Side-chain substitutions in a minibinder for a DUF7344 domain-containing protein

The target, a DUF7344 domain-containing protein, had this sequence: MSRNERSRISTVDDVHDGLFLTPVSVDRLFDVLAHPGRRYLLAYLLEHEEASCYELVEHVLDRTDVYEDRSEGEIRGQLVETFRETHLPVLDDAGFVTYNEETDLVRPTVAARSIEPFLELAKEYQQEYVDRAVPS

The starting design, a 68-residue minibinder, had this one: SREAYLEFLAEFRREYVRRSTEDFLEDLRRSSDDDEDDDEERIRRFRRFLERINKKLEEIDEDYLRNN

This is the structural model for those sequences.
């Protein structure tokens, strides 16, 4: 019973015989996970399995408490542009999502599930040394 | 395989420590002219940060071994 499930997991084509299910080096993984927007995107997709870019932006907006005087509409427009032009292409190129620009739909890959434990570690690194050094 | 996962985890730990150490040293350089007590606090904070991160990595390793 469970032996066959283990075998099926180990035969995923997106991963060689390395760390199973991760198509990138550790160095590349750090770069991919350095931006909070990409971490939010991955976390949402791992929970919901599919989303449009618009849905992803709304998720980020709901979880971002912006104290600046910018309107939500301005922030939303900037996020949509950044997600489509930068974050989704980066995640797609790294093998963690599939993004169809024609339908605007995004899905996580199997590789994204294997890196889920590292999302929290990347968040803590960012909070300690990236976000604090820049915004504080 | 288990060996490949553990090798990835070990490399992740090394890179995490390397990157965070470089950022920590840059923080010291930018702020070192104001207050030496602040630098000592930053060093203590960094040491505790690394201890916490190493603990979390050990927990990830242990959880993997428990489930595999």
């Amino acid at each position: 019973m469970s032996r066959n499930e283990r075998s099926r997991i180990s035969t995923v084509d997106d991963v060689h015989d390395g760390l199973f299910l991760t198509p990138v080096s550790v160095d590349r993984l750090f770069d991919v996970l350095a931006h909070p927007g990409r971490r939010y995107l991955l976390a949402y997709l791992l929970e919901h399995e599919e989303a449009s870019c618009y849905e992803l932006v709304e998720h980020v907006l709901d979880r971002t408490d912006v104290y600046e005087d910018r309107s939500e509409g301005e922030i939303r427009g900037q996020l949509v542009e950044t997600f489509r032009e930068t974050h989704l292409p980066v995640l797609d190129d790294a093998g963690f999502v599939t993004y169809n620009e024609e339908t605007d739909l995004v899905r996580p890959t199997v590789a994204a599930r294997s890196i889920e434990p590292f999302l929290e570690l990347a968040k803590e690194y960012q909070q300690e040394y990236v976000d604090r050094a820049v915004p504080s | 395989s288990r060996e490949a996962y553990l090798e990835f985890l070990a490399e992740f730990r090394r890179e995490y420590v390397r990157r965070s150490t470089e950022d920590f040293l840059e923080d010291l350089r930018r702020s070192s002219d104001d207050d030496e007590d602040d630098d000592e606090e930053r060093i203590r904070r960094f040491r505790r940060f690394l201890e916490r991160i190493n603990k979390k990595l050990e927990e990830i390793d242990e959880d993997y071994l428990r489930n595999n």

The site lay mainly on two helical stretches of the target, one bearing V26, D27, L29 and F30, the other running from S114 to A133, with a loop from F20 to S25 alongside. The binder faced it with two helices of its own. Every structure and outcome here came from computation, and nothing was measured in an assay. Each mutant was built on, and compared with, the best design so far, called the working design.

1. The first mutant carried F12Y. In the binder's first helix, F12 sat among target V26, L29, F30, F118 and L121. The substitution was predicted to weaken binding greatly, and was dropped. No reliable bound structure emerged. This greasy pocket probably fitted phenylalanine closely and offered little to a polar hydroxyl.

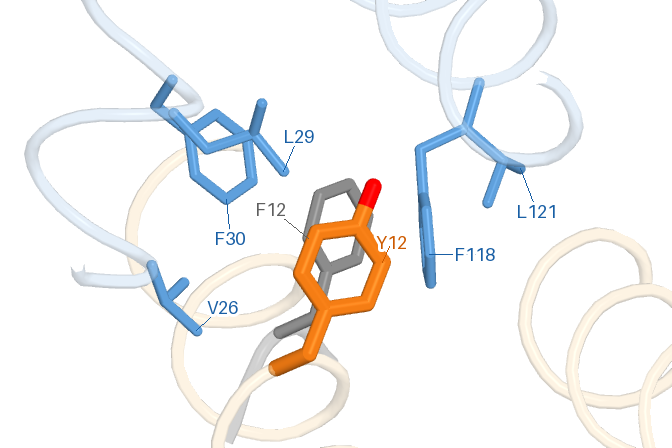
F12Y beside target V26, L29, F30, F118 and L121, with the old side chain gray, the new one orange and target residues blue. These views use one predicted model apiece and draw its polar contacts as dashes; only those that persist from model to model count as bonds in the text.

2. Next came Y5I, at a first-helix position that had no steady contact with the target. The calculation strongly disfavored it, and the starting design stayed. The binder could no longer be placed with confidence, a result the contacts did not explain.

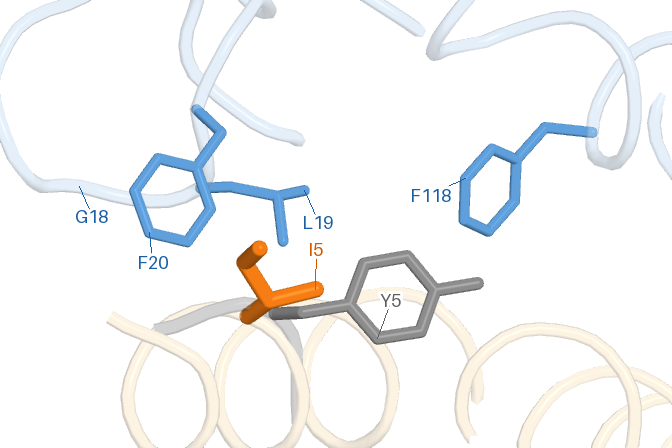
Y5I with target G18, L19, F20 and F118.

3. This mutant paired F8W with F12Y. One helical turn from the F12 pocket, binder F8 touched target T22, V26, L29 and F118. The pair was expected to reduce affinity sharply and was set aside. Its placement was uncertain, and since F12Y had done as much alone, little could be learned about the tryptophan.

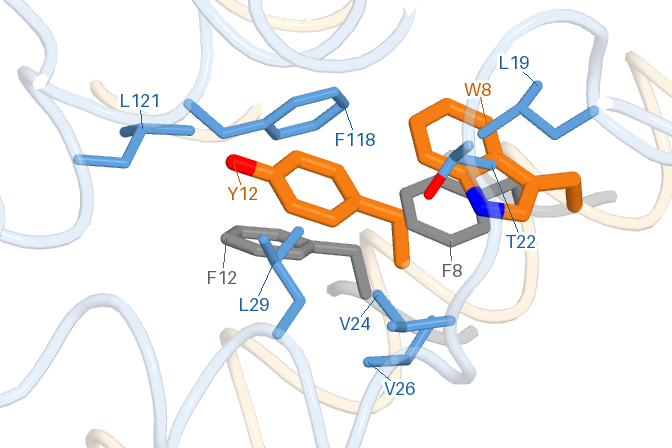
F8W and F12Y with target L19, T22, V24, V26, L29, F118 and L121.

4. E15I and R19I replaced two charged residues of the first helix. E15 lay against target V26 and F30, near the like charge of D27, while R19 formed a salt bridge with D27 and touched F30 and Y125. Predicted binding was greatly diminished, so neither was kept. There was no trustworthy complex to inspect. Short, branched isoleucines may have lacked the reach or helix propensity of the originals, but their effects were not separated.

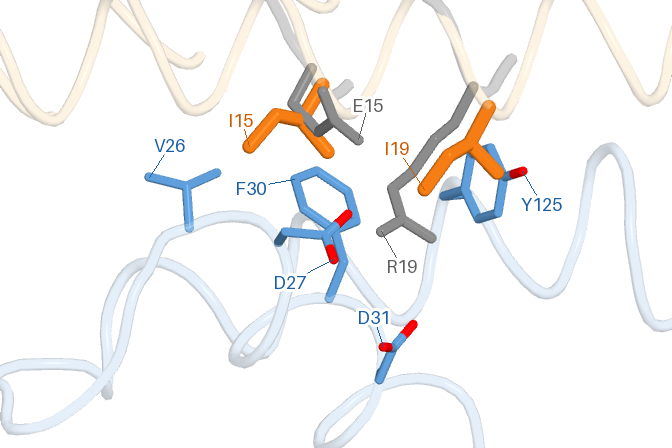
E15I and R19I with target V26, D27, F30, D31 and Y125.

5. Y16F removed a hydroxyl from the first helix. Y16 rested on target F30, L121 and Y125 and hydrogen-bonded to the backbone of the latter two. The change was predicted to weaken binding, and tyrosine stayed. F16 kept the same neighbors but lost the hydrogen bonds. Elsewhere, binder F49 reached target Y125, binder R52 paired with target E128, and binder R19 left Y125. The hydroxyl had probably anchored the ring to the target helix.

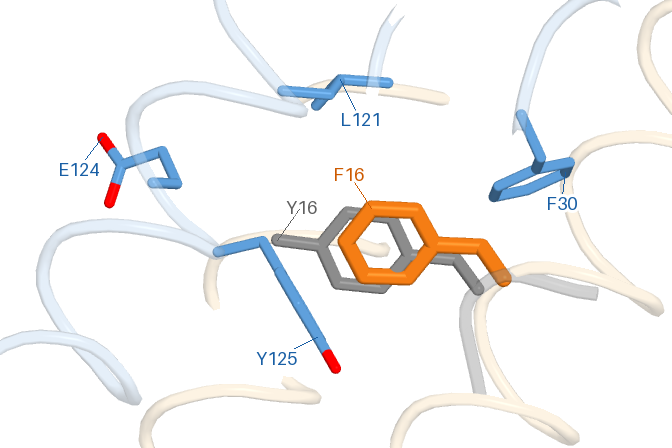
Y16F with target F30, L121, E124 and Y125.

6. S20A and F49I altered both helices. Binder S20 touched target Y125, and F49, in the second helix, lay against target E128 and Y129. This mutant was heavily disfavored by the calculation and went no further. It found no dependable binding position. Losing a broad ring beside Y129 was one plausible cause, though S20A could have contributed.

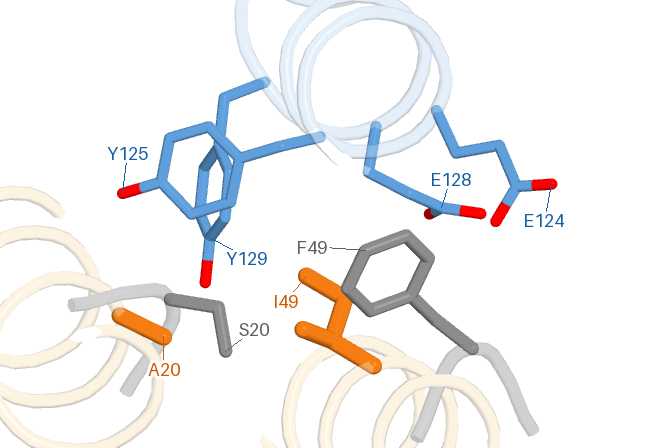
F49I and S20A with target E124, Y125, E128 and Y129.

7. Y5I, F8W, S20V and F46Y were made together. Binder Y5 had no steady partner, F8 touched target T22, V26, L29 and F118, S20 touched Y125, and F46, in the second helix, touched Y129. The combination was expected to enhance affinity and became the working design. W8 kept the old contacts, added target S25 and hydrogen-bonded to the backbone of V24, something an indole can do and a phenyl ring cannot. V20 spanned target Y125 and Y129, Y46 only grazed Y129, and I5 still had no steady contact. Binder F49 gained target E124, and I60 gained F118. Meanwhile binder Y16 lost its bond to Y125, and R19 lost both that tyrosine and the D27 salt bridge. W8 and V20 were plausible contributors, but neither was isolated. The cost of Y5I evidently depended on its context.

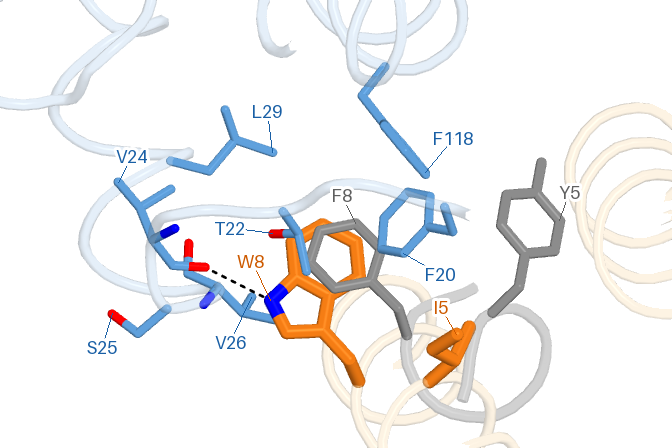
F8W and Y5I with target F20, T22, V24, S25, V26, L29 and F118.

8. F12Y was tried on this new background, where F12 still sat among target V26, L29, F30, F118 and L121. The calculation again disfavored it by a wide margin, and F12 remained. With no credible complex formed, the nearby changes seemed to have made the pocket no friendlier to a hydroxyl.

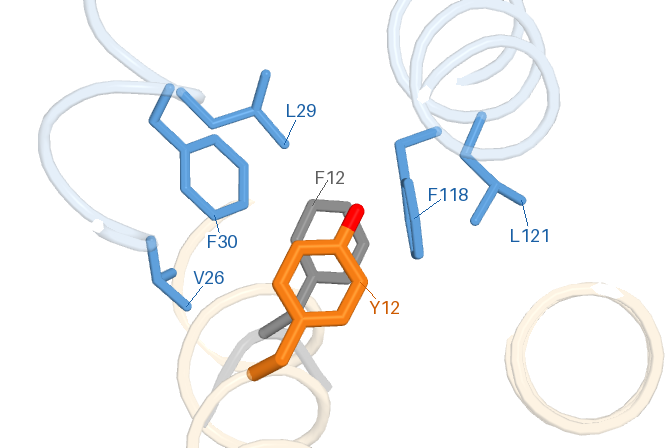
F12Y with target V26, L29, F30, F118 and L121.

9. Here F12Y came with E15N, Y46F and L57M. F12 filled its pocket, E15 touched target F30 near D27, Y46 skimmed Y129, and L57, in the second helix, met L121. A large drop in affinity was expected, and the working design stood. The binding position was unresolved. F12Y alone could account for that, leaving the other substitutions unjudged.

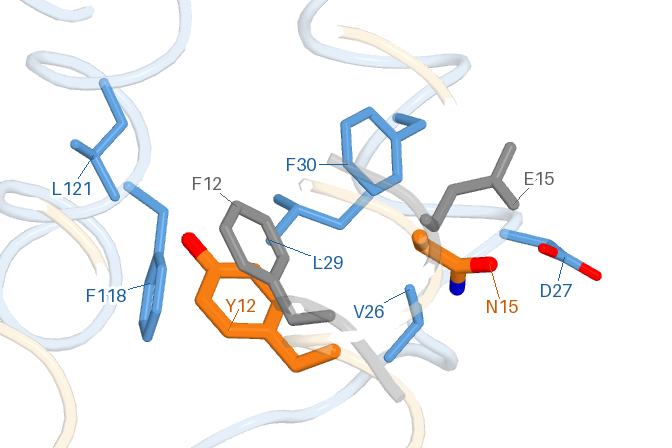
F12Y and E15N with target V26, D27, L29, F30, F118 and L121.

10. This mutant combined S1W, W8L, F12W and L57Y. Binder S1, at the terminus, had no steady contact. W8 lay across target T22, S25, V26, L29 and F118 while bonding to V24, F12 occupied its pocket, and L57 touched L121. The set was predicted to diminish binding severely and was discarded. The binder shifted on the target. L8 touched only V26 and F118, without the hydrogen bond, and W12 reached target L33 but gave up V26 and L121. Y57 hardly met L121, W1 found no steady partner, and binder E11 and E15 lost their contacts. A smaller residue at 8 and a larger one at 12 may together have unseated the helix.

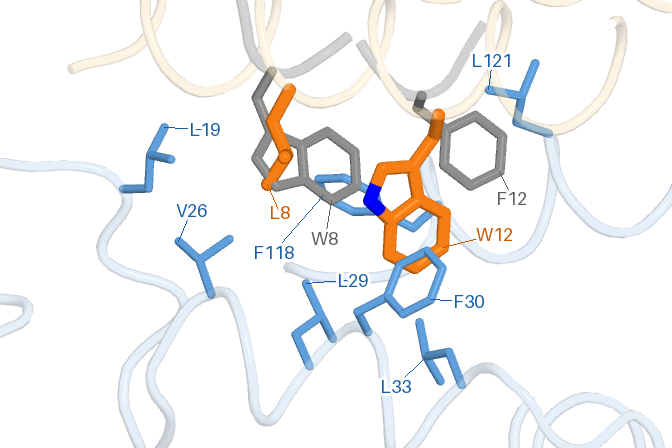
W8L and F12W with target L19, V26, L29, F30, L33, F118 and L121.

11. D23Q and K56R placed a substitution in each helix. Binder D23 touched target Y125 and Y129 and hydrogen-bonded to the former, while K56 lay along target L121 and E124, forming a salt bridge with the glutamate. The pair was predicted to boost binding, and both entered the working design. Q23 stayed against both tyrosines without the hydrogen bond, and R56 kept the salt bridge but not the L121 contact. With no contact gained, the reason was unclear. Removing a negative charge near an acidic surface may have helped, as might arginine's broader charged group.

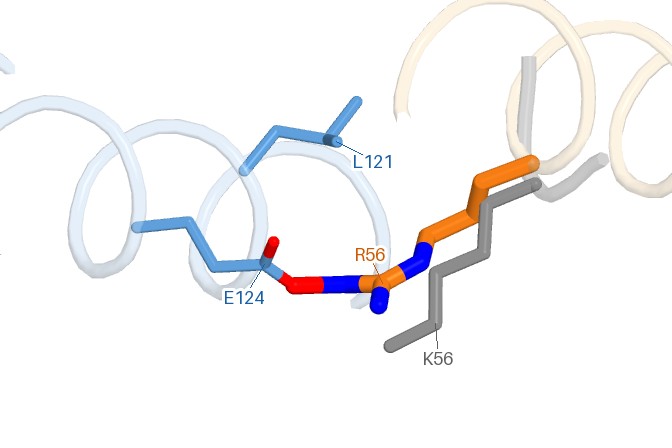
K56R with target L121 and E124.

12. S1R, R45G, I60V and Y64I followed. Binder S1 now made a backbone hydrogen bond with target D14. In the second helix, R45 paired with target E128 and lay against the like-charged R132, I60 touched P117 and F118, and Y64 met F20 and L21 while bonding to the backbone of S114. Binding was predicted to be much weaker, and none was retained. No convincing complex was obtained. Trimming side chains along the helix and inserting a flexible glycine could each have been costly.

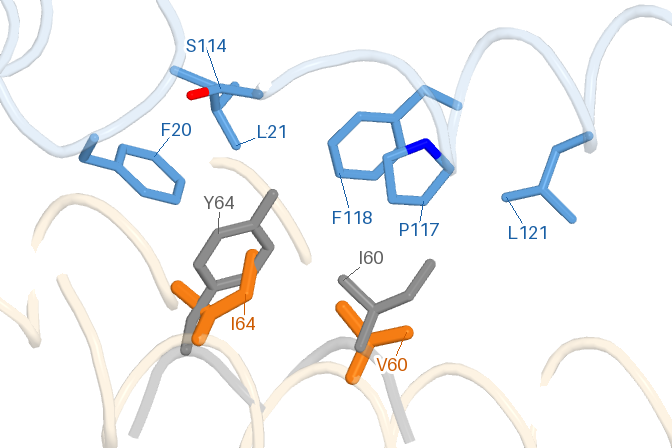
I60V and Y64I with target F20, L21, S114, P117, F118 and L121.

13. A4G was paired with F49Y. Binder A4 made no steady contact, whereas F49 lay against target E124, E128 and Y129. The calculation weighed heavily against this mutant, so the working design was unchanged. Its placement was unreliable. Glycine may have loosened the first helix, or position 49 may have needed the particular shape of phenylalanine.

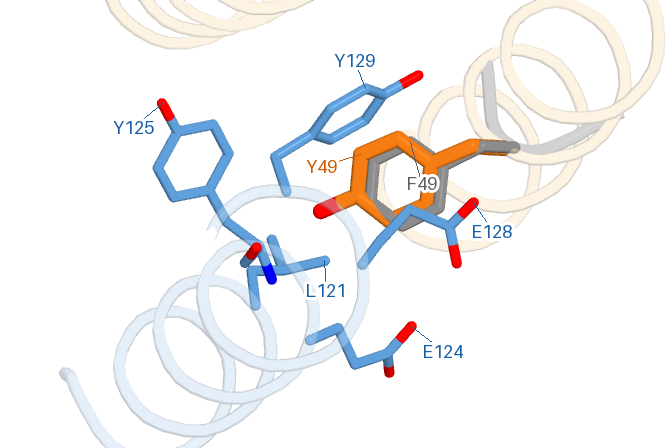
F49Y with target L121, E124, Y125, E128 and Y129.

14. F12Y was made alone in the current working design, with F12 still surrounded by target V26, L29, F30, F118 and L121. It was expected to reduce affinity steeply and was rejected. Once more no bound structure could be trusted. The same result on three backgrounds pointed to the pocket itself.

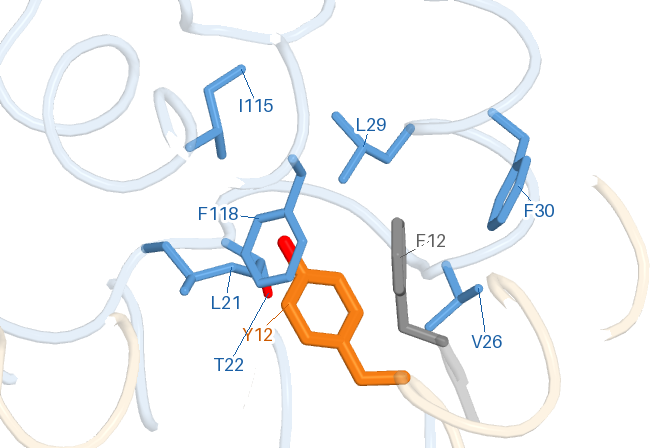
F12Y with target L21, T22, V26, L29, F30, I115 and F118.

15. D61A changed a second-helix residue that had no steady contact with the target. The calculation favored it, and it joined the working design. A61 made no steady contact either, so the interface offered no direct explanation. Alanine may have steadied the helix, or shedding a negative charge may have suited the acidic target.

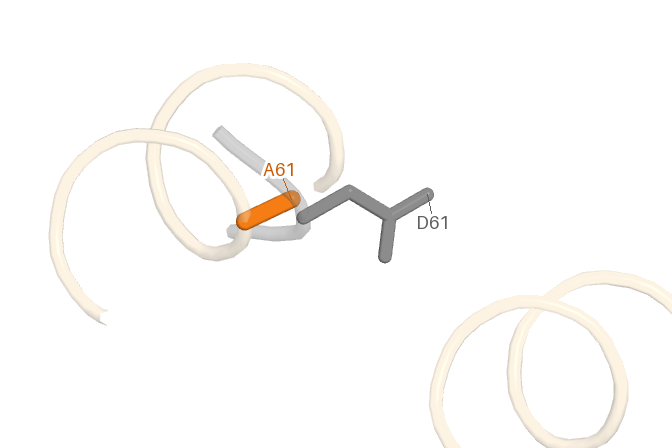
D61A, with no target residue close enough to be drawn.

16. E11L altered a first-helix glutamate that touched target V26 and sat near the like-charged D27. It was predicted to diminish binding greatly, and glutamate was kept. L11 still touched V26 and the charge repulsion was gone, so the contacts did not account for the loss. E11 may have served the binder's own helix, which carried several arginines nearby.

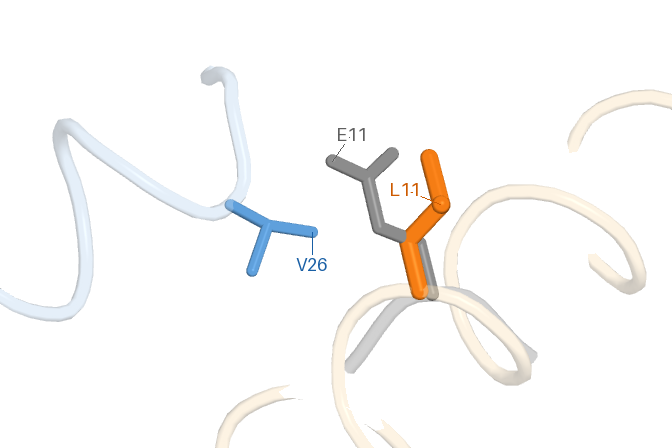
E11L with target V26.

17. A4F, F12L, F49M and I53V were combined. Binder A4 had no steady partner, F12 filled its pocket, F49 met target E124, E128 and Y129, and I53, in the second helix, touched L121. Expected affinity fell a long way, and the mutant was dropped. The binder had no well-defined place on the target. Replacing two interface rings and shortening I53 probably left the surfaces poorly matched, though no single substitution could be blamed.

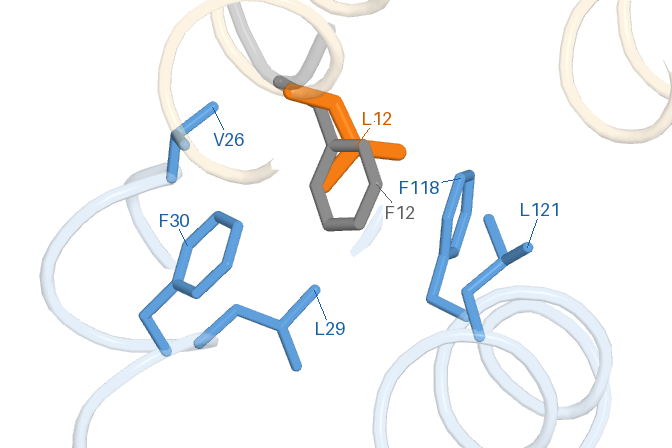
F12L with target V26, L29, F30, F118 and L121.

The best design overall was mutant 15, carrying Y5I, F8W, S20V, D23Q, F46Y, K56R and D61A. The calculation favored it greatly over the start and modelled its interface with confidence.

Its sequence was: SREAILEWLAEFRREYVRRVTEQFLEDLRRSSDDDEDDDEERIRRYRRFLERINKRLEEIAEDYLRNN

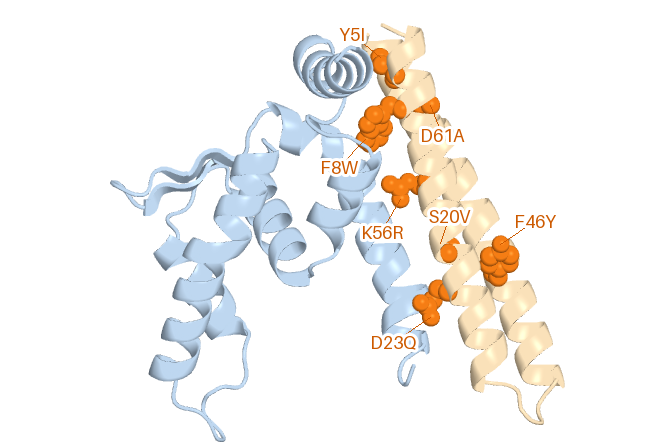
The whole final complex, with the target pale blue, the binder pale orange and side chains that differ from the start shown as orange spheres.

Taken together, the predictions favored a nonpolar core bordered by hydrogen bonds and salt bridges. The clearest preferences were phenylalanine at binder position 12, in the pocket of target V26, L29, F30, F118 and L121, and tyrosine at 16, bonded to the backbone of L121. In the best design, binder W8 and Y64 also combined ring contacts with bonds to the target backbone, at V24 and S114. Aliphatic L9, I53, L57 and I60 covered target F118 and L121, while V20, Q23 and F49 gathered around target Y129. Binder R52 and R56 answered target E124, and R45 answered E128. Most of these supporting choices were never tested singly.

The predictions argued against adding a hydroxyl at 12, removing the one at 16, or exchanging E11 for leucine, and they favored alanine over aspartate at 61. Mutants that replaced F49, introduced glycine into a helix, or put tryptophan or leucine at 12 were also disfavored, though always in company with other substitutions.